# Editing a minibinder against a LytTR family protein

The target was a LytTR family DNA-binding domain-containing protein from Enterococcus cecorum: GLKEKEKVRIDLKDIQRIYSANKQVFCMVNGQEYQLLERLYQLQEKLPNSFVQISRTEMIQIQAVNKLAITRSGIIEIIFKDRQKTSASRRYLKKVKEVLEHA

The starting design was an 89-residue minibinder: ESLEIAKEPNVEAFLKGYKHHILEKYSSKGYFSEDEVDIVKSHFRIMYDRVKNNKNLSKKEKKKYLKIIEKFLNASSKDLLKLIKELAQ

A model of the two together, with the target as the first chain:
Amino acid sequence: GLKEKEKVRIDLKDIQRIYSANKQVFCMVNGQEYQLLERLYQLQEKLPNSFVQISRTEMIQIQAVNKLAITRSGIIEIIFKDRQKTSASRRYLKKVKEVLEHA
Amino acid sequence: ESLEIAKEPNVEAFLKGYKHHILEKYSSKGYFSEDEVDIVKSHFRIMYDRVKNNKNLSKKEKKKYLKIIEKFLNASSKDLLKLIKELAQ
Repeated sequence: GLKEKEKVRIDLKDIQRIYSANKQVFCMVNGQEYQLLERLYQLQEKLPNSFVQISRTEMIQIQAVNKLAITRSGIIEIIFKDRQKTSASRRYLKKVKEVLEHA
Repeated sequence: ESLEIAKEPNVEAFLKGYKHHILEKYSSKGYFSEDEVDIVKSHFRIMYDRVKNNKNLSKKEKKKYLKIIEKFLNASSKDLLKLIKELAQ
């Protein structure tokens, strides 16, 4: 038998969020964080349009989103189907609303 | 369509990396607002469930990690930022 070094691959449809922190890029899948090989700008260029940027450092997948809400304090809150939350920057609000409406 | 991962996750590495994500995103004011506390705690709630159900962790490791996560879940808004800054020290 072959000795295989299994590479772990993450299906795009399972990804909830992609974000950068401390010069590294991560994705969130079912609450589990995985470190990715690519830089965020590379992912912005190659990922399908089901991924939308919500801040300078973070993208979300629209199929994972339950709802968007603007809180009383003005935070643009994104709530995932598993109840995880994140926030969008105001600069990105129009685009995020557009993408979610057409999803 | 898929992406290749660079490293397999572990709980301690996640906790260290997560503080940078949260601090970079939310700490510009030197405190967390109530809404930001709720967002941050939503991540710890998911992590709590994952640790609790993780078959690859020993009973001792689960007890250790769940205690740490509970501390964050139970923290006040003013204490949460302090705890995040101390994470992985």

In the starting model, the binder's N-terminal strand made backbone hydrogen bonds with target V8, I10 and Q35. Its first helix passed target Y19, E33, E58 and S87, and its second lay against target G31, Q32 and Q84 to T86.

All structures and outcomes here came from computation, not from experiments. Each mutant was built on the best design so far, called the reference, and compared with it. Edits always name binder positions.

## The strand, its loop and the second helix

The E4A/I39E mutant was predicted to bind far less tightly than the reference. Binder E4 had formed a salt bridge with target R9, and binder I39 had rested against target K85 and T86. The mutant could not be placed reliably on the target, so its contacts were unknown, and neither edit could be blamed alone.

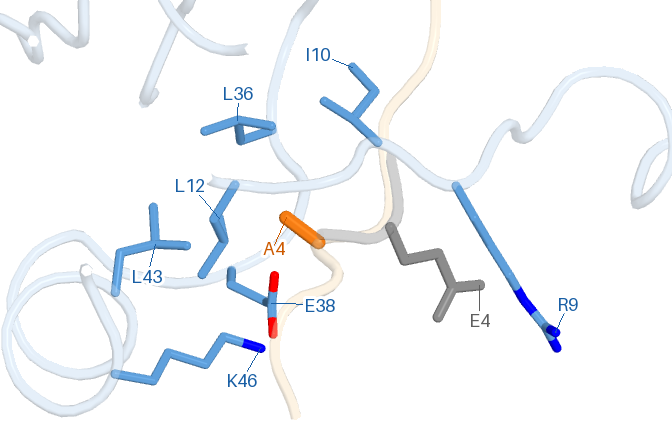
E4A, with the old side chain in gray, the new one in orange and target residues, including R9, L36 and E38, in blue. These views use one predicted model apiece and draw its polar contacts as dashes; the text goes by what most predictions agree on, which may be fewer bonds.

With K7R, computed binding came out about equal to the reference. The lysine had only grazed target Q35, whereas the arginine lay against it and made a hydrogen bond. Contacts lost elsewhere may have offset that gain, and the edit was not kept.

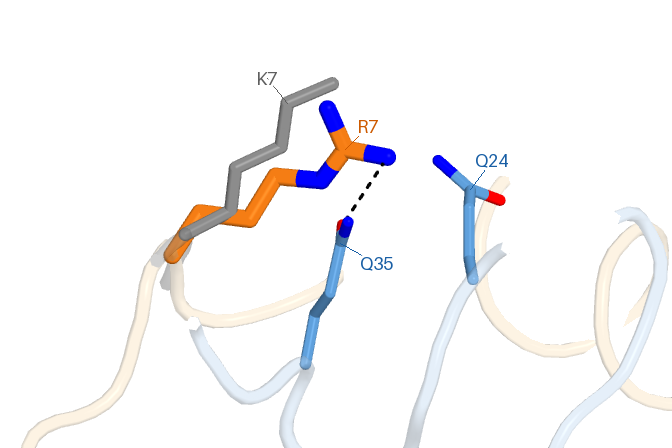
K7R beside target Q24 and Q35.

## The first helix and its neighbors

The H21S mutant's modelled grip was far looser than before. The histidine had hydrogen-bonded to target R17 and leaned on target Y19, while the serine hardly reached target Y19 and A21. It was probably too short to stand in for the ring.

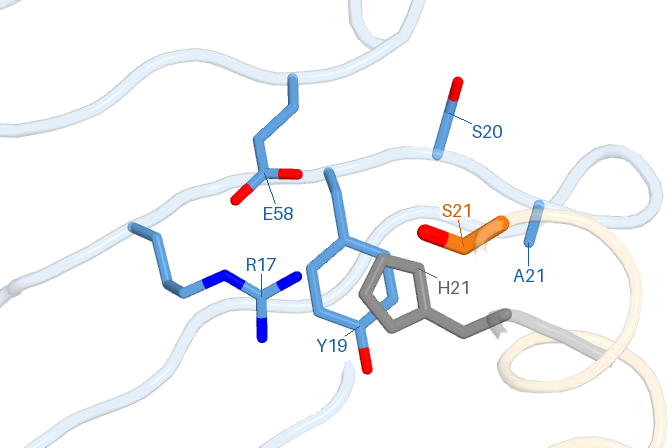
H21S near target R17, Y19 and A21.

H21D on the binder also sent predicted binding far below the reference. No trustworthy placement emerged to show what became of the histidine's contacts. Aspartate might have seemed a good partner for target R17, but the two substitutions together suggested that this spot needed more than a small polar group.

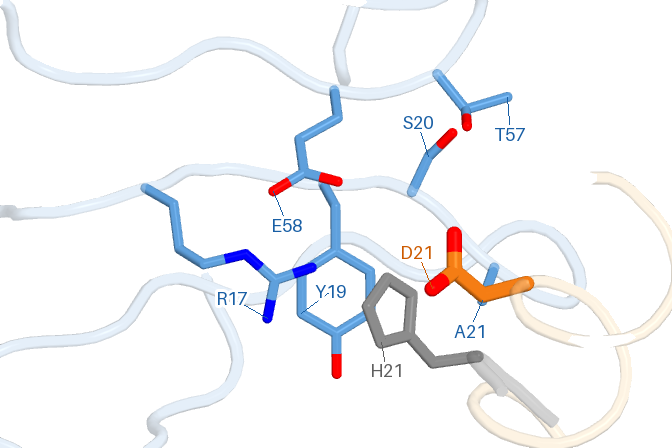
H21D with target R17, Y19 and E58.

Per the model, F14L probably enhanced recognition of the target, and by a wide margin. The phenylalanine had touched target E33, and the leucine reached target F26 as well. Along the same helix, binder Y18 settled against target Y19, and binder H21 gained a hydrogen bond to the backbone of target S20. The smaller hydrophobic side chain may have let the helix seat better. This mutant became the reference.

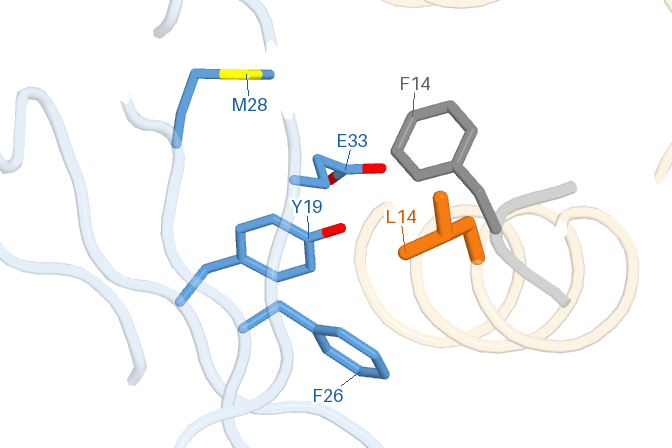
F14L among target Y19, F26, M28 and E33.

The complex with L3F/L14F was predicted to be far less tight than the reference. Binder F3 nestled among target L12, I15, L36 and L43, where the leucine in the reference had only brushed target R9 and I10. But binder position 14 lost target F26, and the other contacts gained with F14L vanished too. Undoing that edit plausibly explained the drop, though L3F was never tested alone.

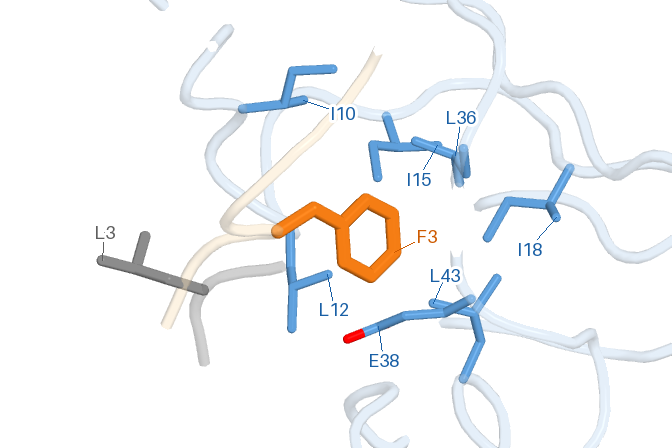
L3F near target L12, I15, L36 and L43, with the old binder laid onto the new pose.

With K25H, computed binding came out far weaker than for the reference. The lysine had made a salt bridge with target E58 and hydrogen bonds to target T86 and the S87 backbone. The histidine traded these for a hydrogen bond to target S55. Shorter and mostly uncharged, it probably lacked the reach and charge that suited this polar patch.

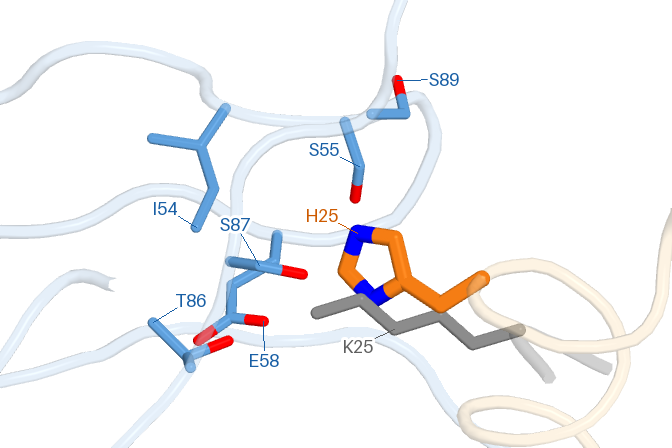
K25H with target S55, E58, T86 and S87.

## Where the two helices met the target

The K25R/R50N mutant's predicted grip was tighter than before. Binder R25 kept a long, positive side chain in place, touching target S55 and hydrogen-bonding to both the backbone and side chain of target S87. Binder N50 stayed against target Q32, but hydrogen-bonded to the target G31 backbone where the arginine had bonded to Q32. Binder I46 also picked up target M28. The credit could not be divided between the edits, and both entered the reference.

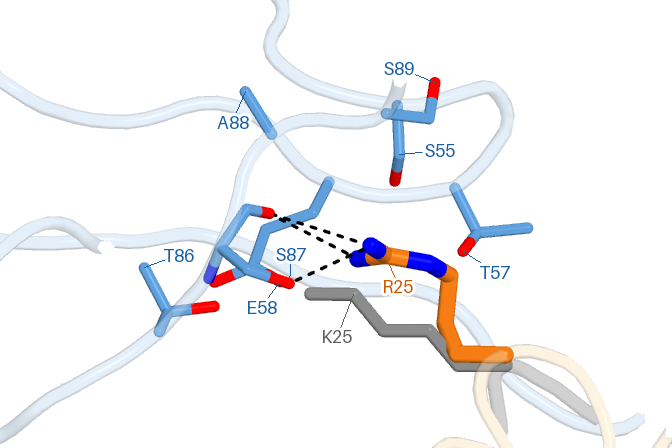
K25R beside target S55, E58 and S87.

I39K on the binder pushed modelled binding far down from the reference. The isoleucine had lain against target K85 and T86, but the lysine kept only T86, and binder R25 and Y26 lost hydrogen bonds to target S87. A charged residue may fit poorly in this packing site, which would also agree with the earlier mutant containing I39E.

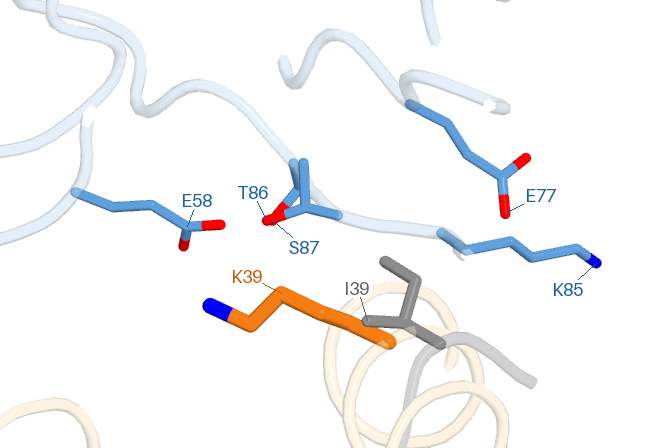
I39K near target E77, K85 and T86.

## Along the strand and across the helices

Per the model, A6W probably improved recognition of the target. The alanine had made only glancing contacts, whereas the tryptophan spread across target K5, E6, K7, Q35 and L37 and made a backbone hydrogen bond with Q35. Binder E4 also regained its salt bridge with target R9. A side chain able to reach this surface may have steadied the strand. The edit joined the reference.

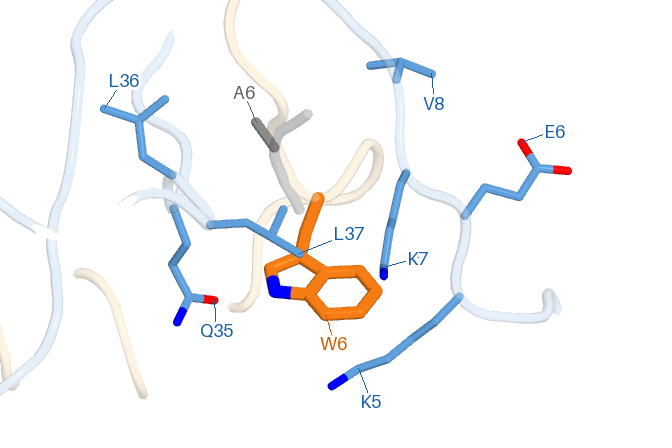
A6W with target K5, E6, K7, Q35 and L37.

The I46M mutant was predicted to bind about as tightly as the reference and was not kept. Both side chains touched target M28, with the methionine exchanging target Q84 for G31. Binder S42 meanwhile shifted from target K85 to Q84, in what looked like an even trade.

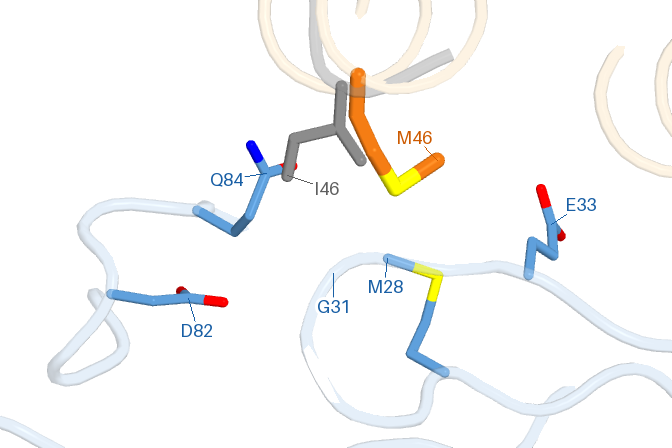
I46M among target M28, G31 and Q84.

With A13K, computed binding came out roughly level, and the reference stood. Alanine and lysine alike only skimmed target Q24, F26 and Q35, so the added length and charge apparently found no partner.

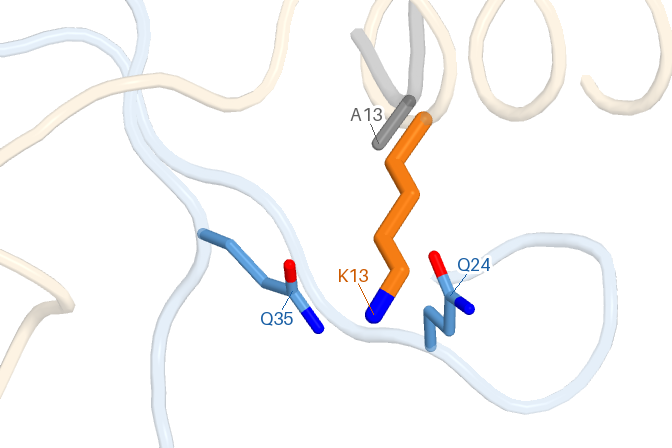
A13K near target Q24 and Q35.

The E4L/K7P mutant's modelled grip was looser than before. Binder L4 kept its backbone pairing with target L37 but lacked the glutamate's salt bridge to target R9 and its backbone hydrogen bond to target E38. Binder P7 still touched target E6 and V8, but lost both the salt bridge and the backbone hydrogen bond to E6. Proline has neither a charge nor a backbone NH, which could explain those losses, though this mutant alone could not separate the edits.

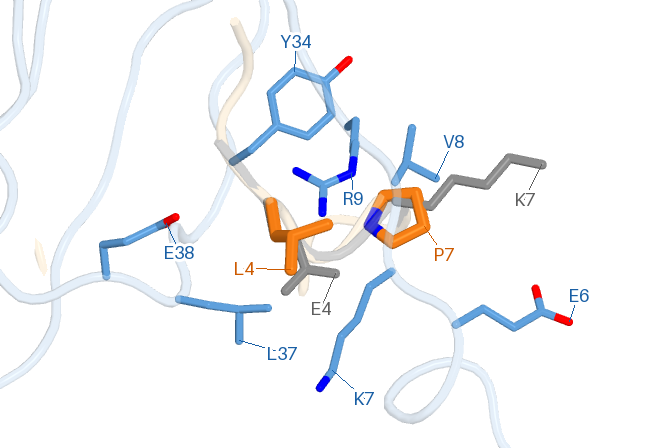
E4L/K7P with target E6, V8, R9 and L37.

S2Y on the binder left predicted binding about flat and was not adopted. The serine had hydrogen-bonded to target R9. The tyrosine simply lay against R9, while its backbone bonded to target K46. The salt bridges from binder E4 to target R9 and from binder R25 to target E58 also disappeared, with no evident net cost.

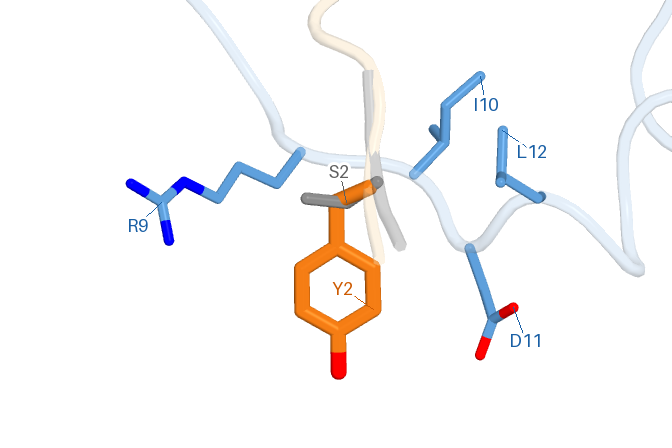
S2Y beside target R9, I10, D11 and L12.

Per the model, E4L/E24D probably left recognition intact, and the reference was unchanged. Binder L4 gave up the salt bridge to target R9 but kept its packing and its backbone bonds to target L37 and E38. Binder D24 lost the glutamate's salt bridge to target R56 and found no lasting replacement. Both bridges therefore seemed dispensable. That cast suspicion on the proline in E4L/K7P, without proving it responsible.

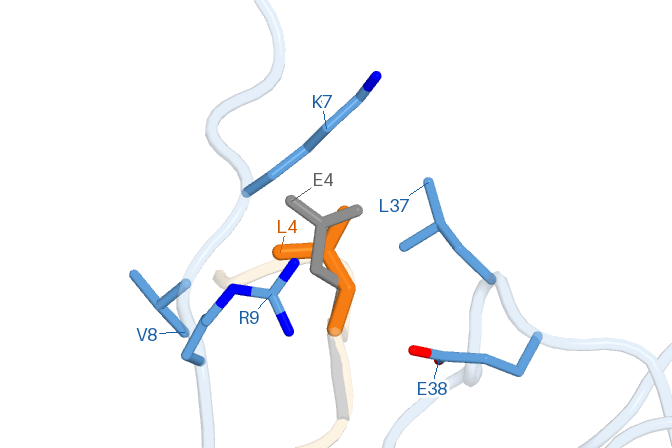
E4L near target R9, L37 and E38.

The complex with W6D was predicted to be about as tight as the reference, so the tryptophan stayed. The aspartate replaced broad packing with salt bridges to target K5 and K7. Two very different side chains thus served similarly, perhaps because each engaged this lysine-bearing stretch in a way that alanine could not.

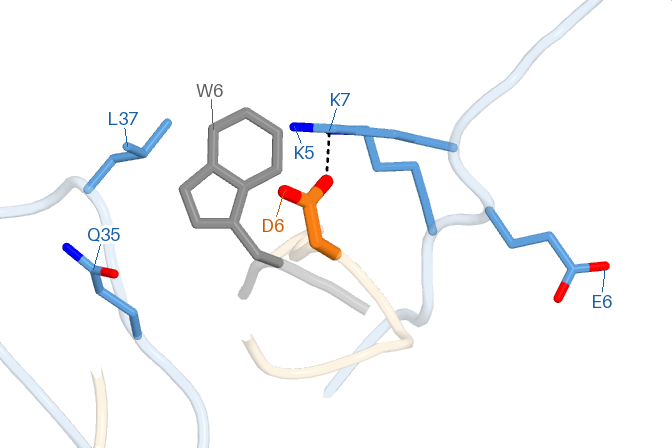
W6D with target K5, K7 and Q35.

## The whole interface

The best design overall carried A6W/F14L/K25R/R50N. It was predicted to bind far better than the starting design, and its interface was modelled with confidence.

Its sequence was: ESLEIWKEPNVEALLKGYKHHILERYSSKGYFSEDEVDIVKSHFRIMYDNVKNNKNLSKKEKKKYLKIIEKFLNASSKDLLKLIKELAQ

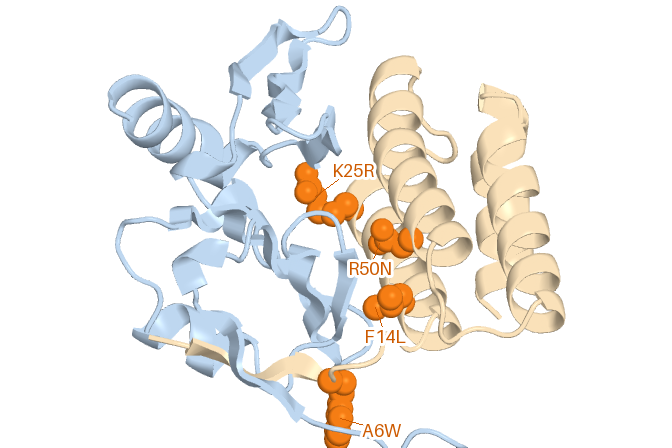
The final complex, with the target in pale blue, the binder in pale orange and the side chains changed from the start as orange spheres.

## What this target wants from a binder

The predictions favored a binder strand paired through its backbone with target V8, I10, Q35 and L37, with hydrophobic binder L3 and I5 covering the adjacent surface. Binder position 6 did best with a side chain that engaged target K5 and K7, through either tryptophan's packing or aspartate's charge. Lysine and arginine both served at binder position 7, while proline was suspect.

On the binder's first helix, they favored leucine over phenylalanine at 14, against target F26, and histidine over serine or aspartate at 21, against target Y19. Binder position 25 called for a long, positive side chain near target E58 and S87, with histidine one to avoid. The gain with arginine there was seen only alongside binder N50.

On the binder's second helix, they favored keeping isoleucine at 39 and avoiding charge there, although glutamate was tested only with another edit. Isoleucine or methionine suited binder position 46, against target M28. Binder positions 2 and 13 tolerated the edits tried, as did 4 and 24 in E4L/E24D, so a salt bridge in the model was not in itself a reason to preserve a residue.